Target, the N-terminal domain of a type II secretion system GspE protein from an unclassified Candidatus Melainabacteria organism: MTTKKYLLGEILISLGVLTEVQLNLALKKQEEMDAQGKEHKPIGQILLEHGFISPNDLIEAIKIQTKQKEPI

Starting nanobody (VHH): QVQLQESGGGLVQAGGSLRLSCAGSGRTSSIVITAWFRQAPGKEREFVSSIDWSDGSTVYRDSVKGRFTIARDNAANAVYLQMNSLKPEDTAVYYCAAILRGSRDNYWGQGTQVTVSS

Co-folded model of the target and the binder:
């Protein structure tokens, strides 16, 4: 497994507000958009737009991600 | 709640075609993505294709690009997977899955067998 401490999608899964299937499908959509030359859209925005997470979920995950930038 | 039923599987010779159907019932208005996955014996389940109900965009695994087409019927709660130029390596049980807005539950069909003989 890759580094989980800094990945927003993994934090959302650990919070129980997002499933691995939902994250994988959103990442595939992001990859396809990038491949088509469209403006890069952050994964959190894709998740919000599809209603897979709420704005509060995203805020909580960002708070956790920010604290993990200072590893023990 | 959503119930999904796959159909259209079967036995076909290499180079042939099949059309899979994923029919939805229940609260299908909340579906935002329908996807096809497949699993061959002794292998992990793998992504095949998806369609986003909000904008109609599609994604395909590389090995099926140009051979498979996913489409949604606007009037029905159904999604189709047209599979052309089938190869023996496409042999698997095919599952459809639905992802609903605001739900942490993913809904799966029972699977339909696709067997491609050489």
């Amino acid at each position: 497994m890759t580094t989980k401490k800094y990945l927003l999608g993994e934090i959302l899964i650990s919070l129980g507000v997002l499933t691995e299937v939902q994250l994988n499908l959103a990442l595939k959509k992001q990859e396809e958009m990038d491949a088509q030359g469209k403006e890069h859209k952050p994964i959190g925005q894709i998740l919000l737009e599809h209603g897979f997470i709420s704005p509060n979920d995203l805020i909580e995950a960002i708070k956790i991600q920010t604290k993990q930038k200072e590893p023990i | 709640q959503v119930q999904l039923q796959e159909s259209g599987g079967g036995l076909v010779q290499a180079g042939g075609s099949l059309r899979l159907s994923c029919a939805g019932s229940g609260r299908t208005s909340s579906i935002v993505i329908t996807a096809w996955f497949r699993q061959a014996p002794g292998k992990e389940r793998e992504f095949v294709s998806s369609i986003d109900w909000s904008d109609g965009s599609t994604v395909y695994r590389d090995s099926v690009k140009g051979r498979f087409t996913i489409a949604r019927d606007n009037a029905a709660n159904a999604v189709y997977l047209q599979m052309n130029s089938l190869k023996p390596e496409d042999t698997a049980v095919y599952y459809c899955a639905a992802i609903l807005r605001g739900s942490r539950d993913n809904y799966w069909g029972q699977g339909t067998q696709v067997t491609v003989s050489s």

The site comprises target residues V21, Q22, L25, K28, K29, E32, E49 and H50 in helices, and G16, V17, T19, G51 and F52 in loops. Numbering runs sequentially along each chain and follows no antibody scheme. All structures and binding effects here are computed, not measured in a laboratory. Each variant is made from, and compared with, the best design so far, called the template. Substitutions are always in the nanobody.

The first variant combines V59L and R104K. V59, in CDR2, rests against target K28 and E32, while R104, in CDR3, lies on target G16 and V17 and hydrogen-bonds to the G16 backbone. The thing to know about this pair is that it greatly weakens the predicted interaction. No reliable binding geometry emerges, so neither substitution can be singled out.

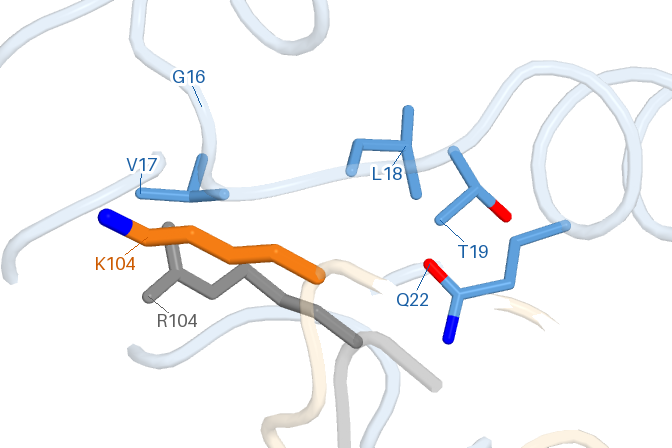
R104K near target G16, V17 and T19, with the old side chain gray, the new one orange and target residues blue. In every panel, a dashed line is a polar contact in that particular model; the description keeps to bonds found in a majority of the models.

Next come S57F and D105E. S57, in CDR2, hydrogen-bonds to target K29, and D105, in CDR3, has no consistent target contact. Summary for the pair: a predicted improvement. F57 spreads over target K29, E32, M33, Q36 and K38, while E105 also makes no lasting contact. The ring may help by covering the aliphatic parts of these long side chains, though this variant cannot separate the two changes. Both enter the template.

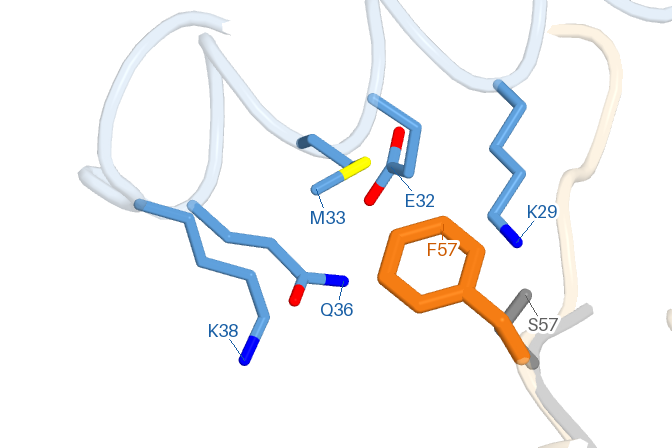
S57F with target K29, E32, M33, Q36 and K38.

I33L is paired with D52E. I33, in CDR1, contacts target L25, H50 and F52. D52, in CDR2, forms a salt bridge with target K29 and a hydrogen bond with H50. The predicted effect on binding is negative. E52 keeps both bonds, but L33 reaches only target L25. Nanobody F37 gains contact with L25, while D55 loses its salt bridge to target K29, F57 its contact with K38, and R101 its hydrogen bond to E49. Either the altered branching or the longer acid could be unsettling the fit.

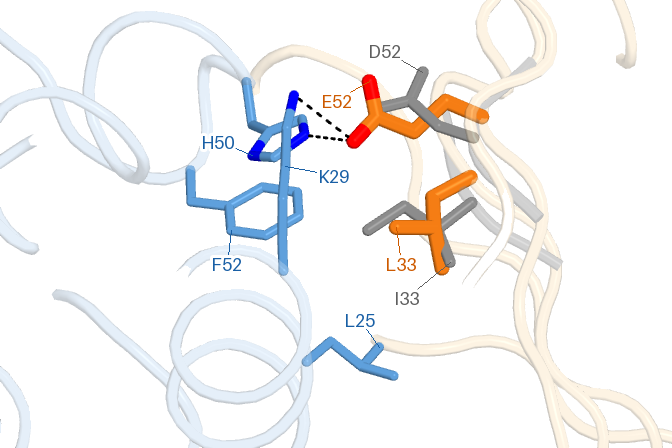
I33L and D52E with target L25, K29, H50 and F52.

N106D changes a CDR3 residue that hydrogen-bonds to target T19. Status of N106D: predicted affinity improved over the template. D106 keeps that bond and lies against target T19 and V21. Framework F37 picks up target V21 and L25, although R104 loses its bond to target G16. A carboxylate may accept the threonine's hydrogen bond more strongly than an amide does. D106 is carried forward.

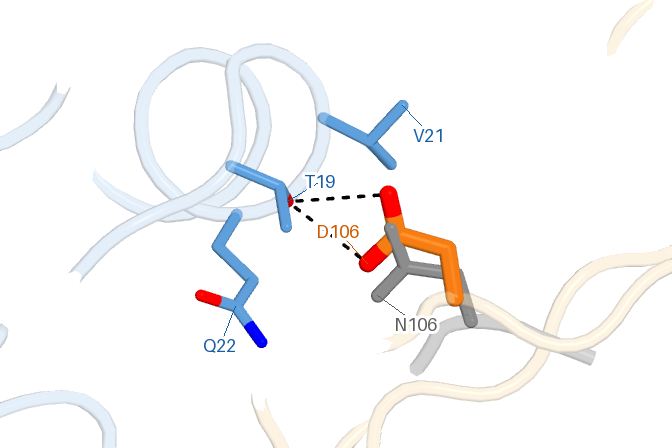
N106D with target T19, V21 and Q22.

F57S removes the ring covering target K29, E32, M33, Q36 and K38. The thing to know about F57S is that it weakens the modelled interaction. Serine offers just a hydrogen bond to target K29, and framework K65 loses its salt bridge to target E32. In this background, the ring's broad contact seems worth more than serine's bond.

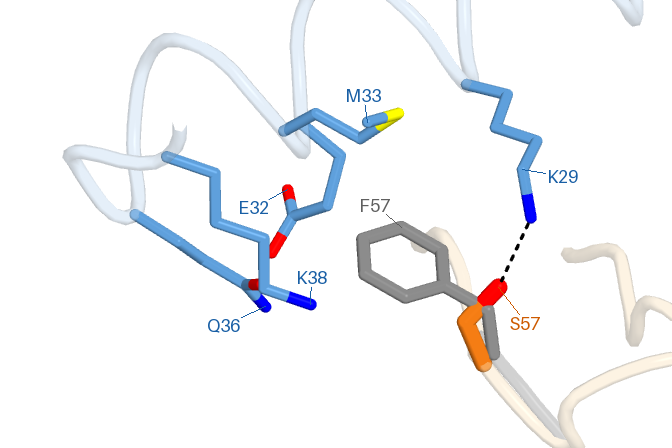
F57S with target K29, E32, M33, Q36 and K38.

V32L and A35L enlarge two CDR1-region residues. V32 sits against target H50 and F52, and A35 against target L25. Summary for the pair: a large predicted setback. The model finds no dependable complex. Crowding at the hydrophobic center is plausible, but could come from either leucine.

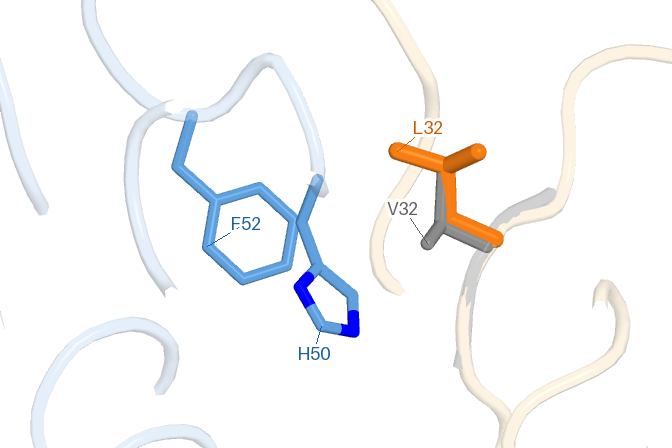
V32L, laid onto the template's pose, with target H50 and F52.

F57S is now combined with D106N. F57 covers the target patch around K29 and M33, and D106 contacts target T19 and V21. The computed effect on binding is strongly negative. S57 hydrogen-bonds to target K29, which nanobody D52 now also leans on, and N106 makes the same contacts as aspartate. The drop exceeds that for F57S alone, suggesting that the charge at 106 matters even when the contacts look alike.

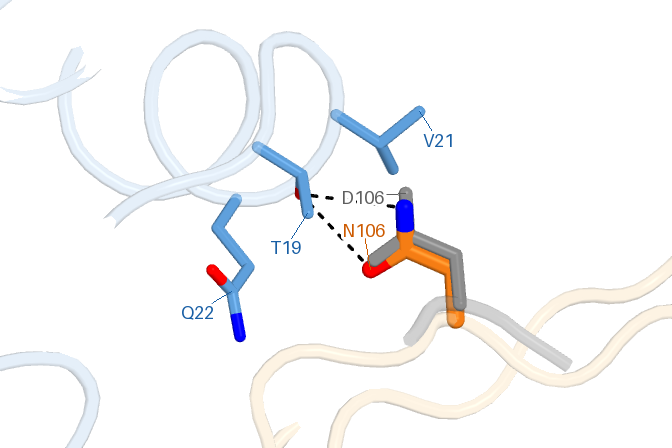
D106N with target T19, V21 and Q22.

G102N adds a side chain where CDR3 forms a backbone-to-backbone hydrogen bond with target G51. Status of G102N: predicted affinity about level with the template. N102 makes the same bond, which apparently does not require glycine. The template keeps G102.

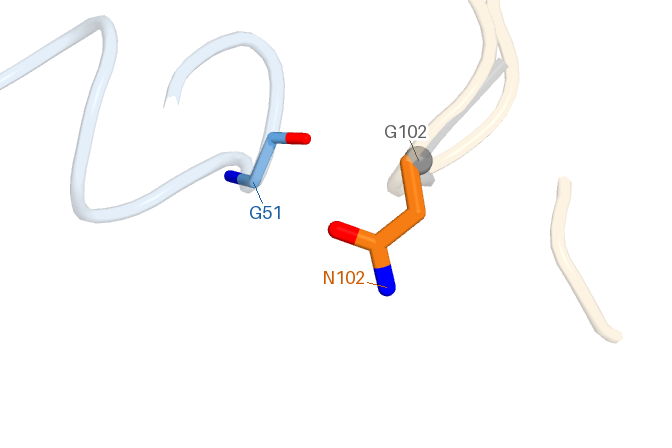
G102N with target G51.

Another variant joins I33L to D55Q. I33 touches target L25, H50 and F52, and D55, in CDR2, forms a salt bridge with target K29. The thing to know about this pair is that it sharply weakens the predicted interaction. No trustworthy pose results. Glutamine cannot supply the charge, and leucine may fit poorly, but their shares are unknown.

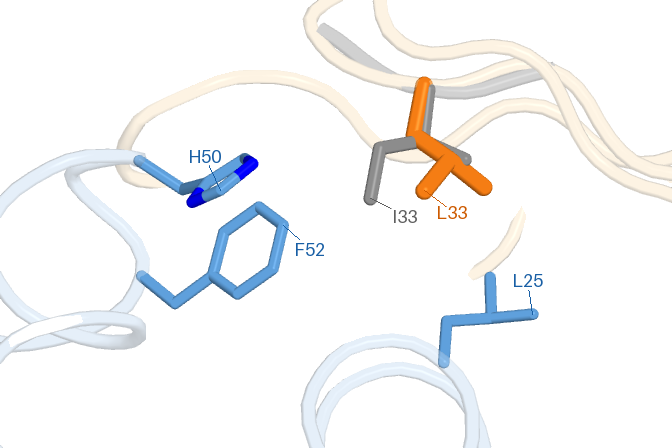
I33L, laid onto the template's pose, with target L25, H50 and F52.

V32T and A35F alter the valine beside target H50 and F52 and the alanine facing target L25. Summary for the pair: a major setback in the prediction. The nanobody cannot be placed with confidence. Threonine brings a hydroxyl into a largely nonpolar contact, and phenylalanine needs far more room than alanine, so either could be responsible.

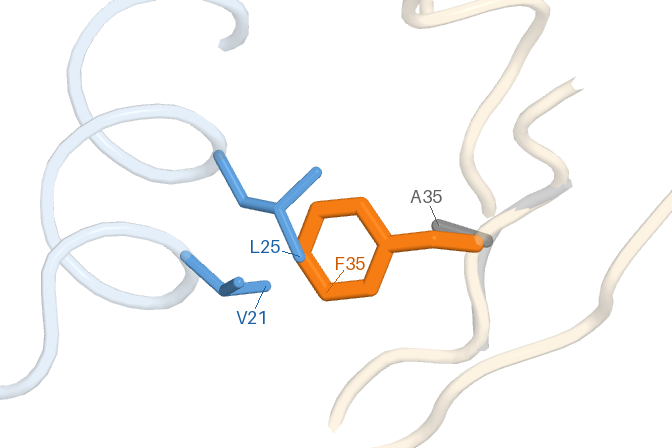
A35F, laid onto the template's pose, with target V21 and L25.

F57Y adds a hydroxyl to the ring lying across target K29, E32, M33, Q36 and K38. Its predicted effect on binding is negative. Y57 keeps these contacts and gains a hydrogen bond to target Q36, but framework F37 and W108 lose touch with target L25 and V21, respectively. The extra bond may come at the cost of a shift that loosens packing elsewhere.

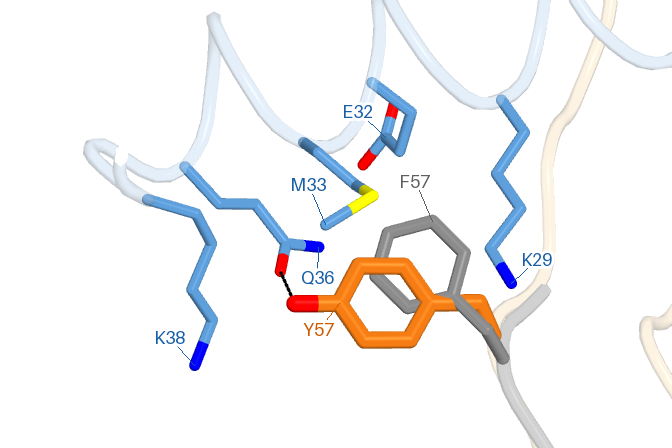
F57Y with target K29, E32, M33, Q36 and K38.

F57G and I99V shrink two side chains: the ring on the target's K29 and M33 patch, and a CDR3 isoleucine against target Q22, L25 and F52. Status of the pair: predicted affinity improved over the template. G57 only grazes target K29, while V99 keeps the isoleucine's partners and adds target V21. Nanobody D52 settles against K29, though F37 loses V21 and K65 its salt bridge to target E32.

Valine may seat the center more closely, or glycine may let CDR2 adjust, but neither is tested alone. The ring is evidently dispensable in this combination, and both substitutions enter the template.

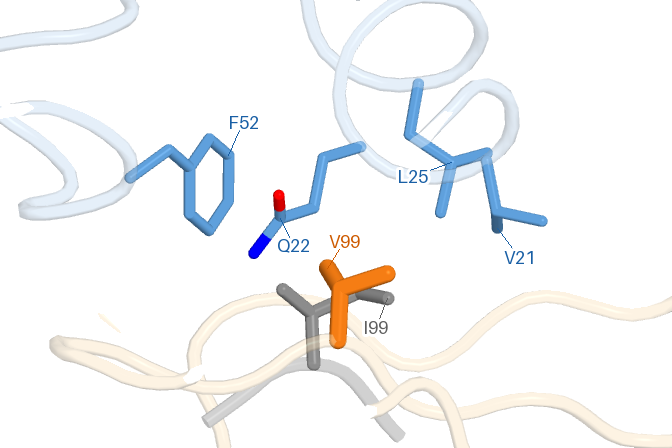
I99V with target V21, Q22, L25 and F52.

S103D changes a CDR3 residue with a backbone hydrogen bond to target Q22. The thing to know about S103D is that it leaves the predicted interaction about as it is. The bond persists, and the acid finds no new partner. S103 stays.

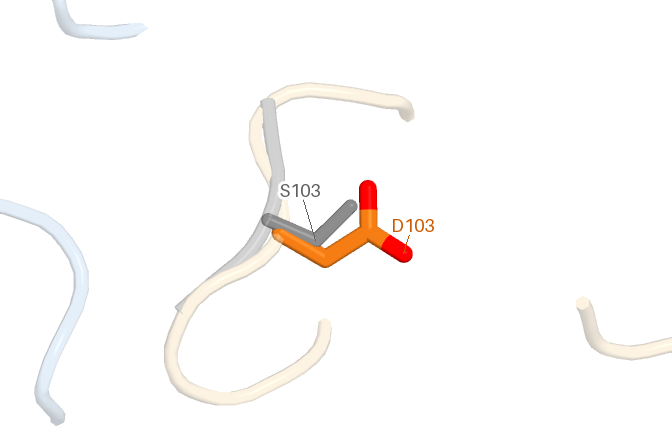
S103D, with no target residue close enough to draw.

V32H and V59D replace the valines that contact target H50 and F52, and target K28 and E32, respectively. Summary for the pair: a severe predicted setback. No convincing complex is obtained. Histidine may be too bulky or polar, and aspartate may be repelled by target E32 despite the nearby K28. The two effects cannot be separated.

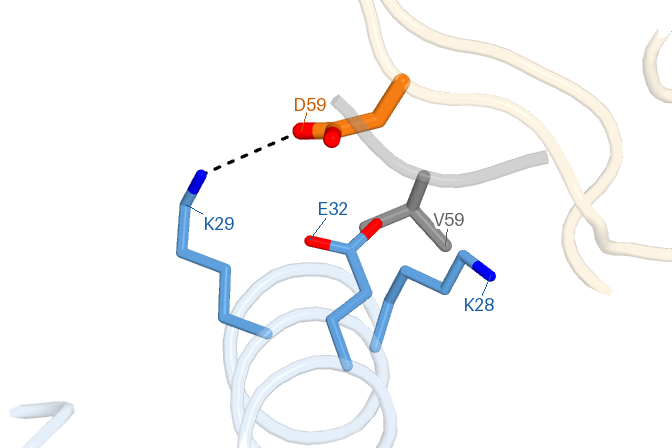
V59D with target K28, K29 and E32.

T58L changes a CDR2 residue that only brushes target E32. The computed effect on binding is neutral. Leucine makes equally little contact, so its added hydrophobic surface probably goes unused. T58 stays.

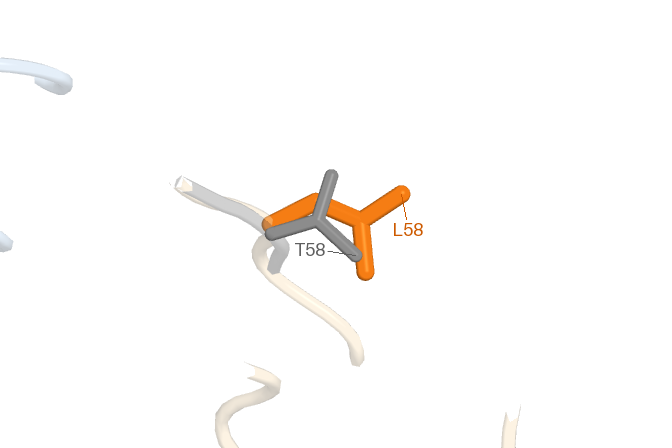
T58L, with no target residue close enough to draw.

R101K replaces a CDR3 arginine that hydrogen-bonds to the backbone of target E49 and lies against H50 and G51. Status of R101K: predicted affinity retained. K101 keeps only the contact with target G51, suggesting that the others contribute little on balance. The template keeps arginine.

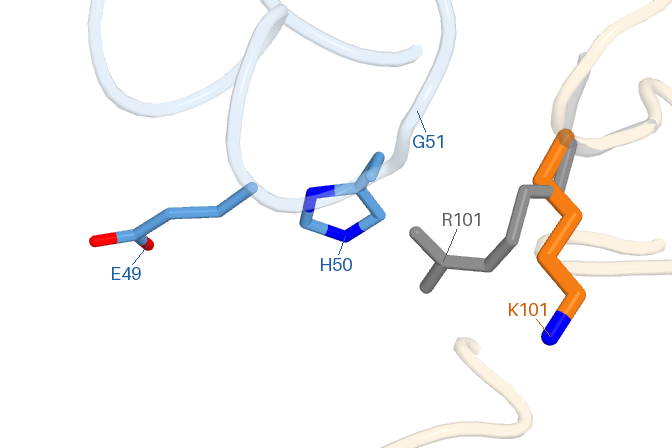
R101K with target E49, H50 and G51.

S103T adds a methyl group at the position with a backbone bond to target Q22. The thing to know about S103T is that it makes little difference to the modelled interaction. The bond remains, and nanobody R104 gains contact with target T19. As with aspartate, the side chain seems to matter little, and serine is kept.

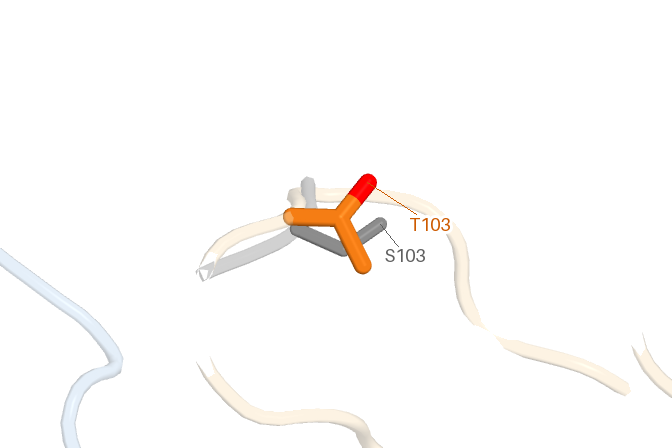
S103T, with no target residue close enough to draw.

T58P comes with L100Q. T58 skims target E32, and L100, in CDR3, has a backbone hydrogen bond to target Q22. Summary for the pair: a neutral change in the prediction. Both contacts carry over, probably because neither depends much on the side chain. Neither substitution is adopted.

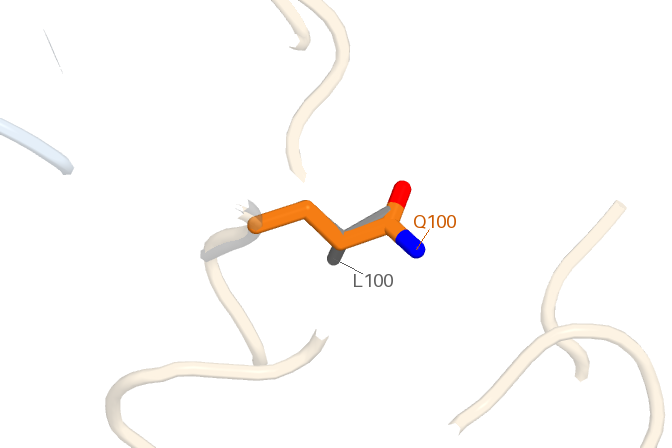
L100Q, with no target residue close enough to draw.

G102R is combined with R104P. G102 pairs with the backbone of target G51, while R104 hydrogen-bonds to the target G16 backbone and touches V17. The predicted effect on binding is neutral. R102 preserves the backbone pairing, and P104 gives up the G16 bond but rests on target V17 and L18. That packing may offset the lost bond. The template is unchanged.

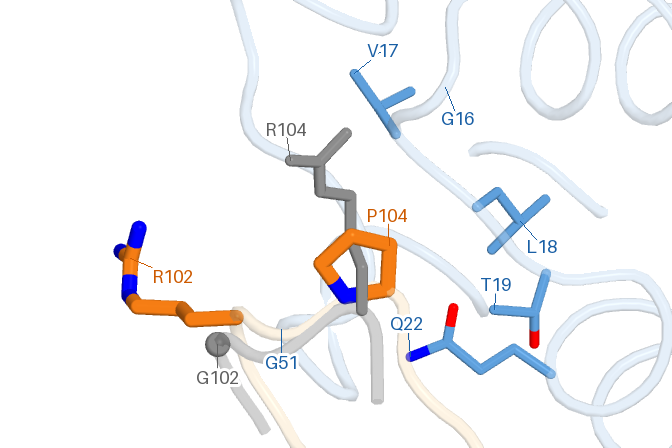
G102R and R104P with target G16, V17, L18 and G51.

The best design overall is the template produced by F57G and I99V: QVQLQESGGGLVQAGGSLRLSCAGSGRTSSIVITAWFRQAPGKEREFVSSIDWSDGGTVYRDSVKGRFTIARDNAANAVYLQMNSLKPEDTAVYYCAAVLRGSREDYWGQGTQVTVSS

It differs from the start by S57G, I99V, D105E and N106D. It is predicted to bind far better, with a confidently modelled interface, although D105E is never shown to contribute by itself.

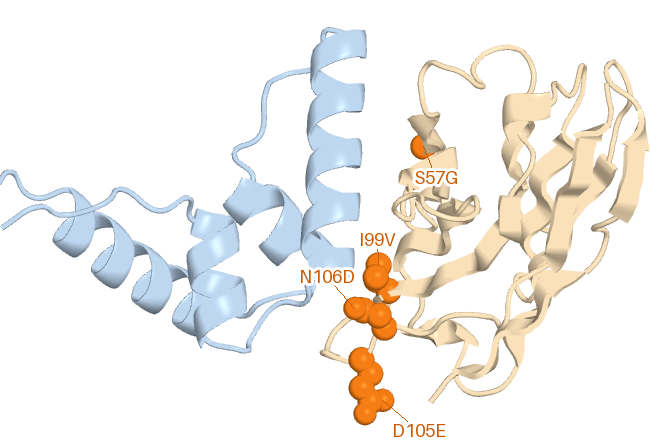
The whole final complex, with the target pale blue, the nanobody pale orange and side chains that differ from the start as orange spheres.

Against this target, the predictions favor compact nonpolar side chains over target V21, L25, H50 and F52. Nanobody V32, I33, A35 and V99 fill this role, supported by framework F37, F47 and W108, while V59 covers target K28 and E32. Every variant that changes 32, 33, 35 or 59 fares worse. Each carries two substitutions, so the warning against added bulk, polarity or altered branching applies to these positions as a group.

Around that center, the predictions favor short acids: nanobody D52 and D55 toward target K29, and D106 toward target T19, the last being supported by a single substitution. At 57, phenylalanine beats serine and tyrosine, yet glycine paired with V99 does better still, so more contact there is no guarantee of gain. Nanobody positions 100, 102 and 103 hold target Q22 and G51 through backbone bonds. Like 58, 101 and 104, they tolerate some changes of side chain, with no predicted benefit from those tried.